Nanobody swaps against a Cro/Cl family regulator

The target is a Cro/Cl family transcriptional regulator from Burkholderiales.

Target sequence: MTNKTANQFIDAFGGTTAVARLLNIKAPSVHGWRGESRTVYDIPEDKLIRLAPMAEARGIATRKELRPDDWHLIWPELAPQEAPIPVETTPPCAHHIER

Starting nanobody, numbered sequentially along the chain: EVQLVESGGGLVQPGGSLTLSCAASGFTIINYNLAWYRQAPGKKRELVAYITDSGKIGYMKSVKGRFTISRDNAKNSVYLQMNSLRAEDTAVYYCAAYDLERKILYWGQGTLVTVSS

Every structure and binding outcome here comes from computation rather than experiment.

Relative to the starting design, our first parent, K103->S seems to leave predicted complex formation about unchanged. Lysine and serine at this CDR3 position both only graze target P80, so there is little contact to lose. The swap is not kept.

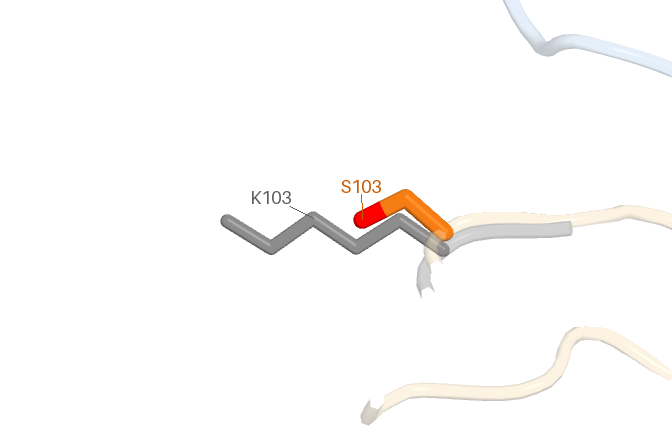
K103->S, with the old side chain gray and the new one orange; target residues, blue in close-ups, are too distant to appear. Throughout, dashed lines are the polar contacts of just the one model drawn; the description keeps to bonds found in a majority of the models.

With Y59->T + L105->I in place, the binder is predicted to underperform the parent. Y59 in CDR2 only brushes target H96 and I97, while L105 in CDR3 rests against target P76 and Q81 and makes backbone hydrogen bonds with P80 and E82. The mutant cannot be placed reliably, and neither swap can be singled out. Both are dropped.

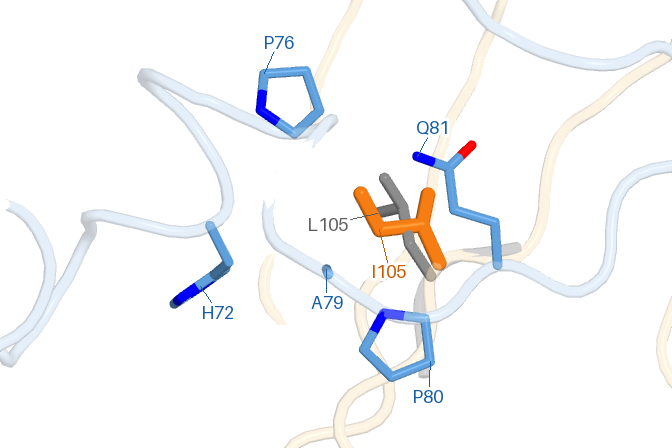
L105->I laid onto the parent's pose, with target H72, P76, A79, P80 and Q81.

In silico, the K56->Y + Y98->H mutant's affinity declines relative to the parent. K56 in CDR2 sits near the like charges of target R67 and R99, and Y98 in CDR3 lies against target H72. Removing the charge could ease repulsion, but without a dependable pose the loss goes unexplained. The parent stays.

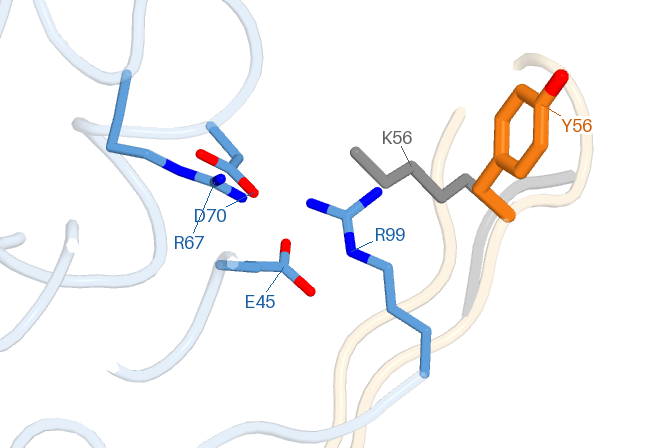
K56->Y laid onto the parent's pose, with target E45, R67, D70 and R99.

Next is the binder carrying N33->S + G58->R + I104->V, which outperforms the parent in predicted binding. Glycine at CDR2 position 58 offers almost no contact, whereas arginine forms a salt bridge with target E45 and lies against I49, despite the nearby positive R67. S33 in CDR1 keeps contact with target L73 but loses the hydrogen bond to H72, and V104 in CDR3 trades contact with target E82 for a light touch on P80. The pose shifts, bringing binder Y50 against target D70. The salt bridge is a plausible contributor, though this mutant does not isolate it. All three swaps enter the new parent.

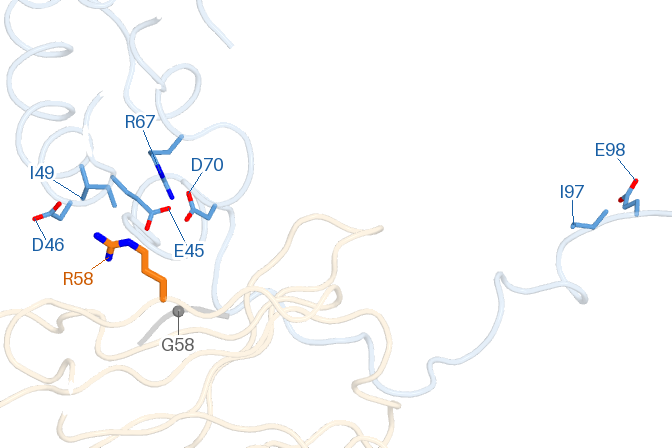
G58->R with target E45, D46, I49, R67, D70, I97 and E98.

Carrying L105->Q, the binder forms a modelled interaction that roughly matches the parent's. Leucine's packing and its backbone bonds to target P80 and E82 give way to a hydrogen bond with the backbone of target P76. In the shifted pose, binder K61, Y98 and L100 meet target D46, L73 and W71 respectively, which may compensate. L105 is retained.

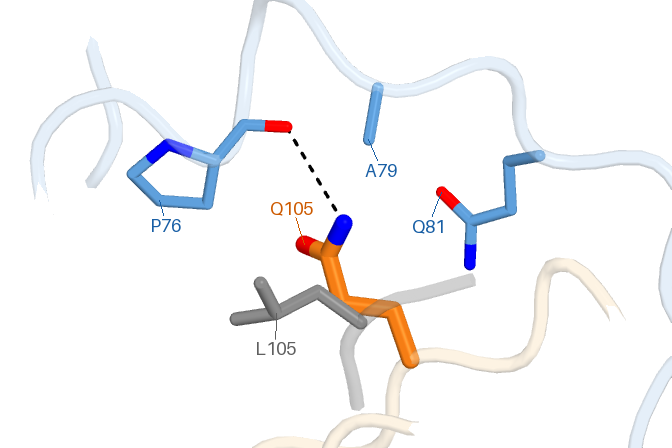
L105->Q with target P76, A79 and Q81, the parent laid onto the new pose.

Relative to the parent, S33->M + Y50->V seems to strongly disfavor complex formation in the model. Both original residues touch target L73, and Y50 in CDR2 also hydrogen bonds to target D70. Valine lacks that reach and methionine might crowd the site, but no trustworthy pose confirms either idea. Neither is kept.

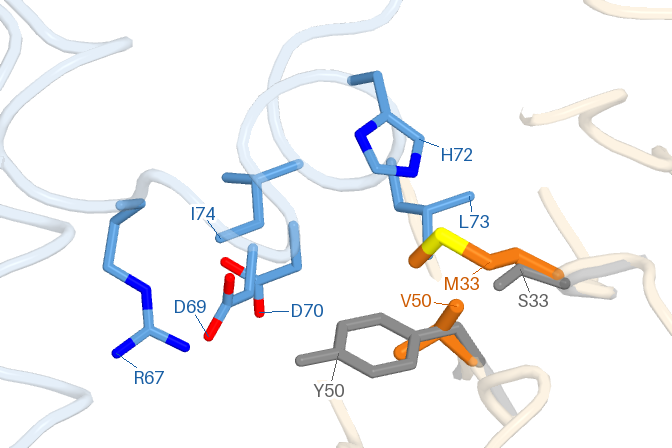
S33->M + Y50->V laid onto the parent's pose, with target R67, D69, D70, H72, L73 and I74.

With V104->L in place, the binder appears to match the parent in computed binding. The longer side chain settles against target P80, which valine only skims, yet the added contact brings no clear benefit. V104 stays.

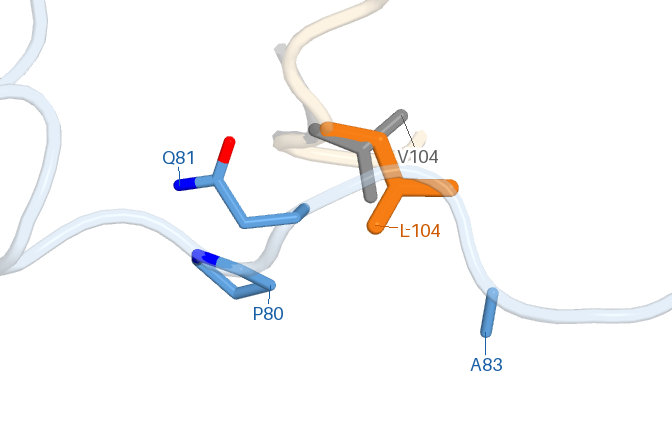
V104->L with target P80, Q81 and A83.

In silico, the Y50->V + L105->V mutant's affinity falls far below the parent's, and it is discarded. The swaps shorten side chains at two separate target patches, D70 with L73 and P76 with Q81, and no reliable pose emerges. Both mutants containing V50 fare very poorly, which casts suspicion on that swap without isolating it.

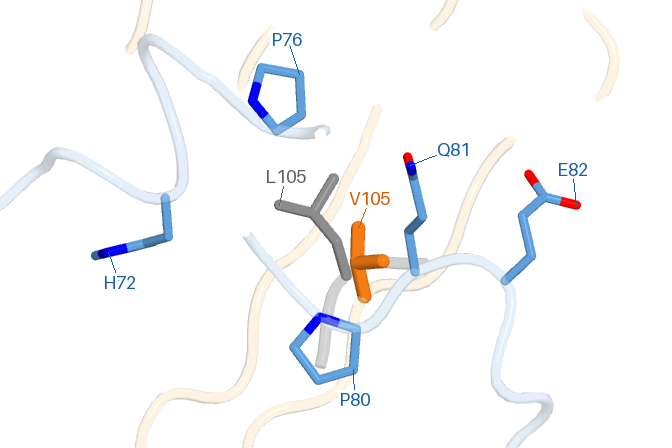
L105->V laid onto the parent's pose, with target H72, P76, P80, Q81 and E82.

The binder carrying R58->T + R102->W + Y106->L underperforms the parent in predicted binding. Threonine hardly reaches target E45 and cannot replace arginine's salt bridge. In CDR3, position 102 has no lasting contact either way, and L106 only grazes target I85. The pose shifts, bringing binder K61 against target D46 while binder L105 loses its backbone bonds. The missing salt bridge is a likely cost, and the parent stands.

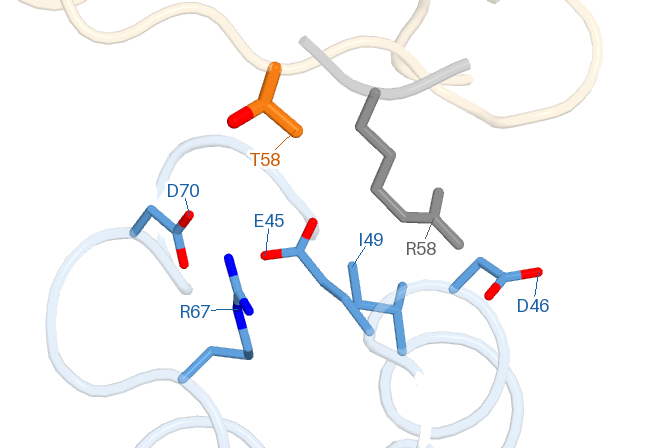
R58->T with target E45, D46, I49, R67 and D70.

Carrying Y98->K + K103->V + Y106->S, the binder is expected to hold the target about as well as the parent does. K98 keeps contact with target H72, hydrogen bonds to its backbone and reaches L73 and P76. V103 lies along target P80 to E82, while position 106 remains unengaged. Binder V104 gains a backbone bond to target P80 as binder L105 loses its own, so gains and losses may cancel. The swaps are not kept.

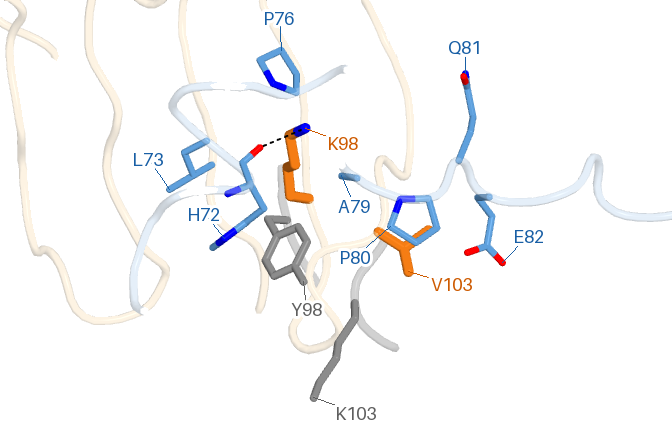
Y98->K + K103->V with target H72, L73, P76, A79, P80, Q81 and E82.

Relative to the parent, V104->I seems to leave modelled complex formation about the same. Restoring isoleucine exchanges a faint touch on target P80 for packing against E82. Valine, leucine and isoleucine thus fare alike here, suggesting that the earlier triple gain owes little to position 104. Valine remains.

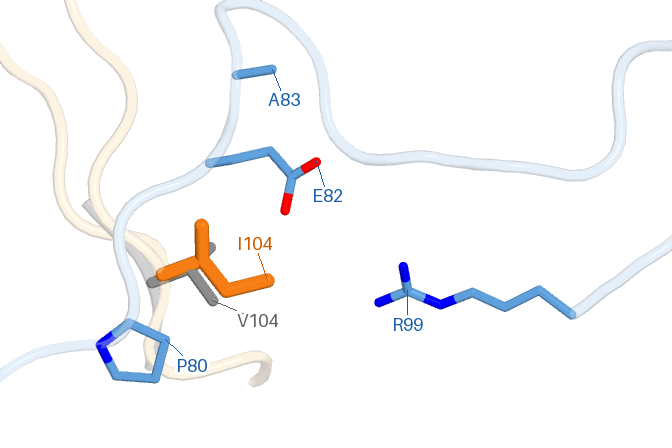
V104->I with target P80, E82, A83 and R99.

With Y50->F + Y98->H in place, the binder is predicted to bind less well than the parent. Phenylalanine still covers target D70 and L73 but lacks the hydroxyl that bonds to D70. H98 stays against target H72, joined by binder L100, and binder L105 loses its backbone bond to target P80. The hydroxyl may matter, though H98 also appears in an earlier losing mutant. Both swaps are dropped.

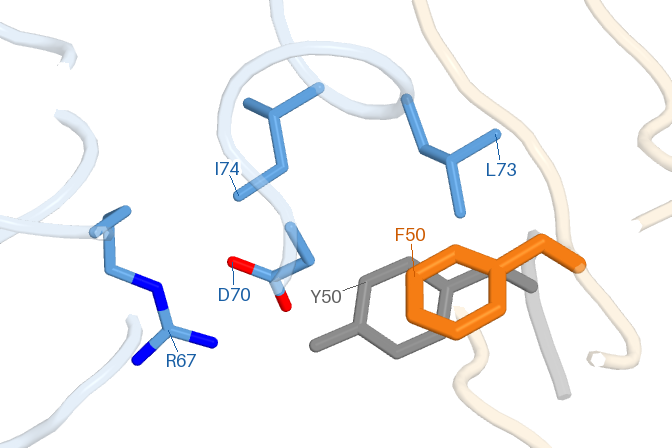
Y50->F with target R67, D70, L73 and I74.

In silico, the Y50->R mutant's affinity drops sharply from the parent's. Tyrosine's ring and hydroxyl serve target L73 and D70 together, whereas the arginine mutant has no dependable pose. A positive charge might seem suited to D70, but this single swap suggests that it cannot stand in for tyrosine's fit. Y50 stays.

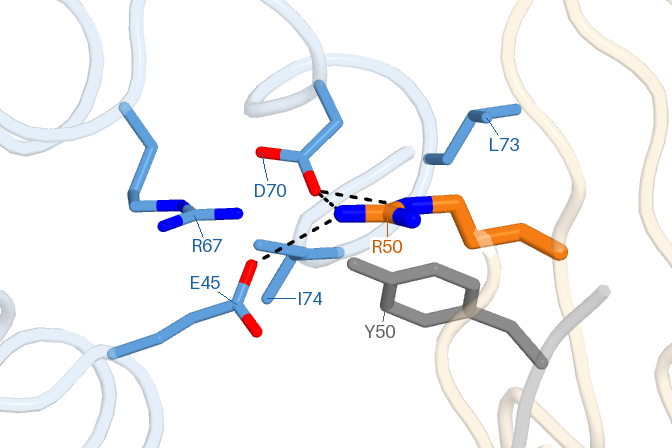
Y50->R with target E45, R67, D70, L73 and I74.

Next is the binder carrying D53->S + K103->E, which outperforms the parent in computed binding and replaces it. Position 53 in CDR2 has no lasting contact before or after, and E103 merely brushes target P80, as lysine does. The pose shifts, separating binder R58 from target R67 and binder L47 from target I74. Reduced repulsion may help, but the swapped residues' own contacts do not explain the gain.

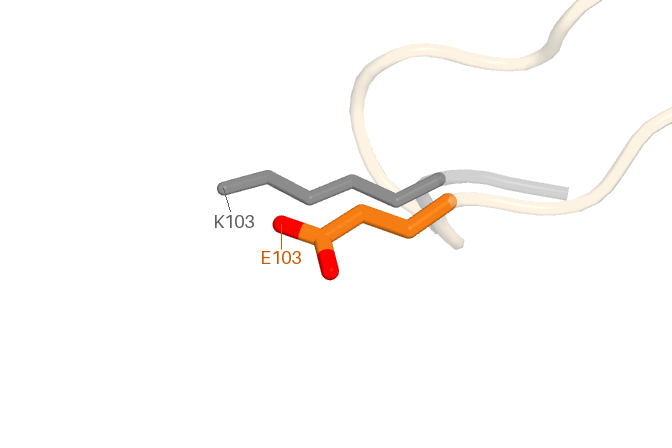
K103->E, the parent laid onto the new pose, with no target residue near enough to draw.

Carrying R58->Y + V104->I, the binder forms a weaker predicted interaction than the parent. Tyrosine lies against target E45 and I49 but offers no salt bridge. V104 now spans target P80, Q81 and E82, whereas isoleucine meets only E82. As the pose shifts, binder K56 also loses its salt bridge to target E45, so lost charge pairing is a reasonable explanation. The parent is retained.

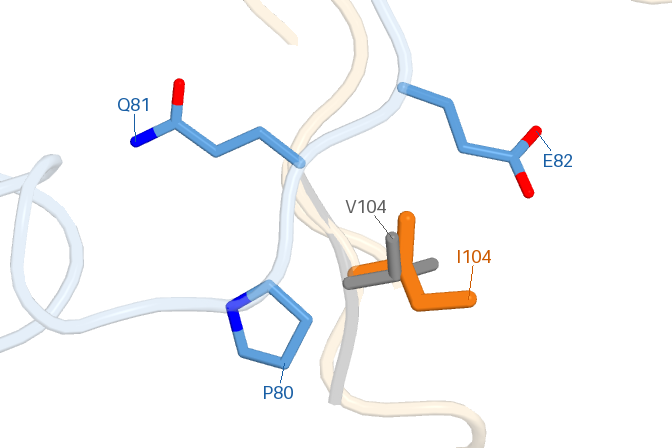
V104->I with target P80, Q81 and E82.

Relative to the parent, Y32->S seems to favor complex formation in the model, and it is carried forward. Neither side chain at this CDR1 position holds a target contact, so the effect is probably indirect. In the shifted pose, binder K56 moves its salt bridge from target E45 to D70, and binder R58 moves its packing from target I49 to E45. Binder Y98 gains target A79, while framework W107 loses packing against target Q81. Giving each basic residue its own acidic partner may be the benefit.

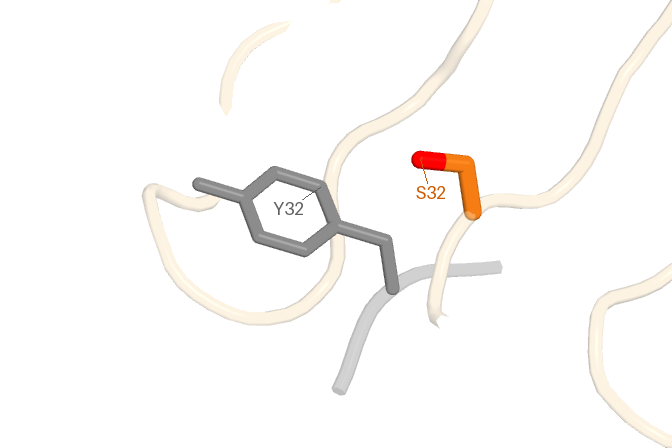
Y32->S, with no target residue near enough to draw.

With R58->G + V104->I in place, the binder is predicted to fall far short of the parent. Glycine gives up the salt bridge to target E45 and contacts with I97 and R99. Binder Y50 also lets go of target D70, and framework Y37 of target P76. Isoleucine keeps valine's contacts with target P80 to E82, which points to position 58 as the likelier cause. Neither reversion is kept.

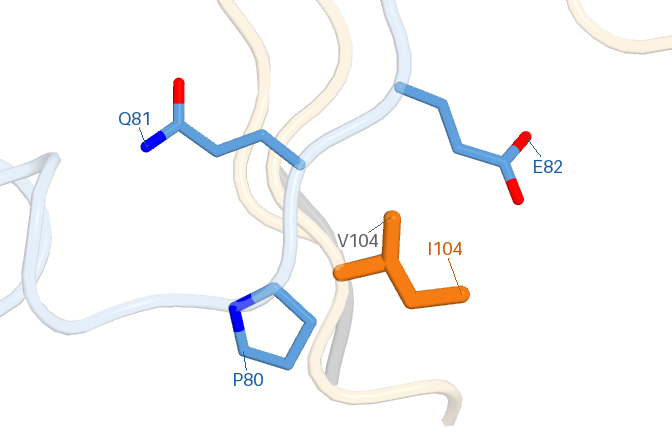
V104->I with target P80, Q81 and E82.

In silico, the R58->Y mutant's affinity declines steeply relative to the parent. Tyrosine holds none of arginine's contacts with target E45, I97 and R99. Binder K56 picks up target E45 in the shifted pose, but binder S33 loses a hydrogen bond to target H72, and binder W107 leaves target A83. This lone swap isolates the value of R58, probably a matter of both charge and reach, and is not kept.

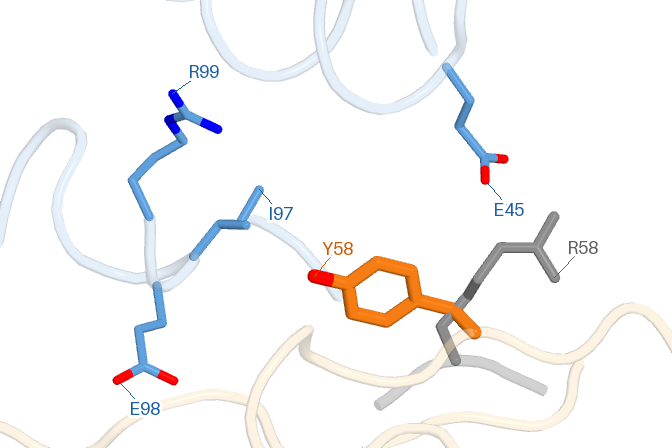
R58->Y with target E45, I97, E98 and R99.

The best design carries Y32->S + N33->S + D53->S + G58->R + K103->E + I104->V. It is predicted to bind far better than the start, with a confidently modelled interface.

Final sequence: EVQLVESGGGLVQPGGSLTLSCAASGFTIINSSLAWYRQAPGKKRELVAYITSSGKIRYMKSVKGRFTISRDNAKNSVYLQMNSLRAEDTAVYYCAAYDLEREVLYWGQGTLVTVSS

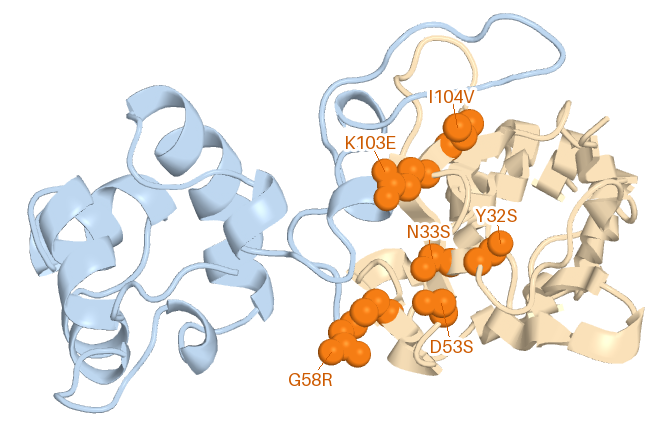
The final complex, with the target pale blue, the binder pale orange and side chains that differ from the start as orange spheres.

The predictions favor a binder whose CDR2 meets the target's acidic residues, with arginine at 58 for target E45, lysine at 56 for target D70, and tyrosine at 50 to bond with D70 while covering L73. Binder S33, Y37, L47 and Y98 surround the target stretch from H72 to P76. Binder residues 104 to 107 run along target P80 to A83, combining hydrophobic packing with backbone hydrogen bonds from L105 and W107. Position 104 accepts valine, leucine or isoleucine where swapped alone, and 105 tolerates glutamine with a change of pose.

Away from the main contacts, the predictions favor serine at binder position 32 and the pairing of S53 with E103, apparently through shifts in pose. They most clearly disfavor replacing binder R58 with an uncharged residue or giving up Y50. Isoleucine or valine at 105 and histidine at 98 also deserve caution, although they lose only in company with other swaps.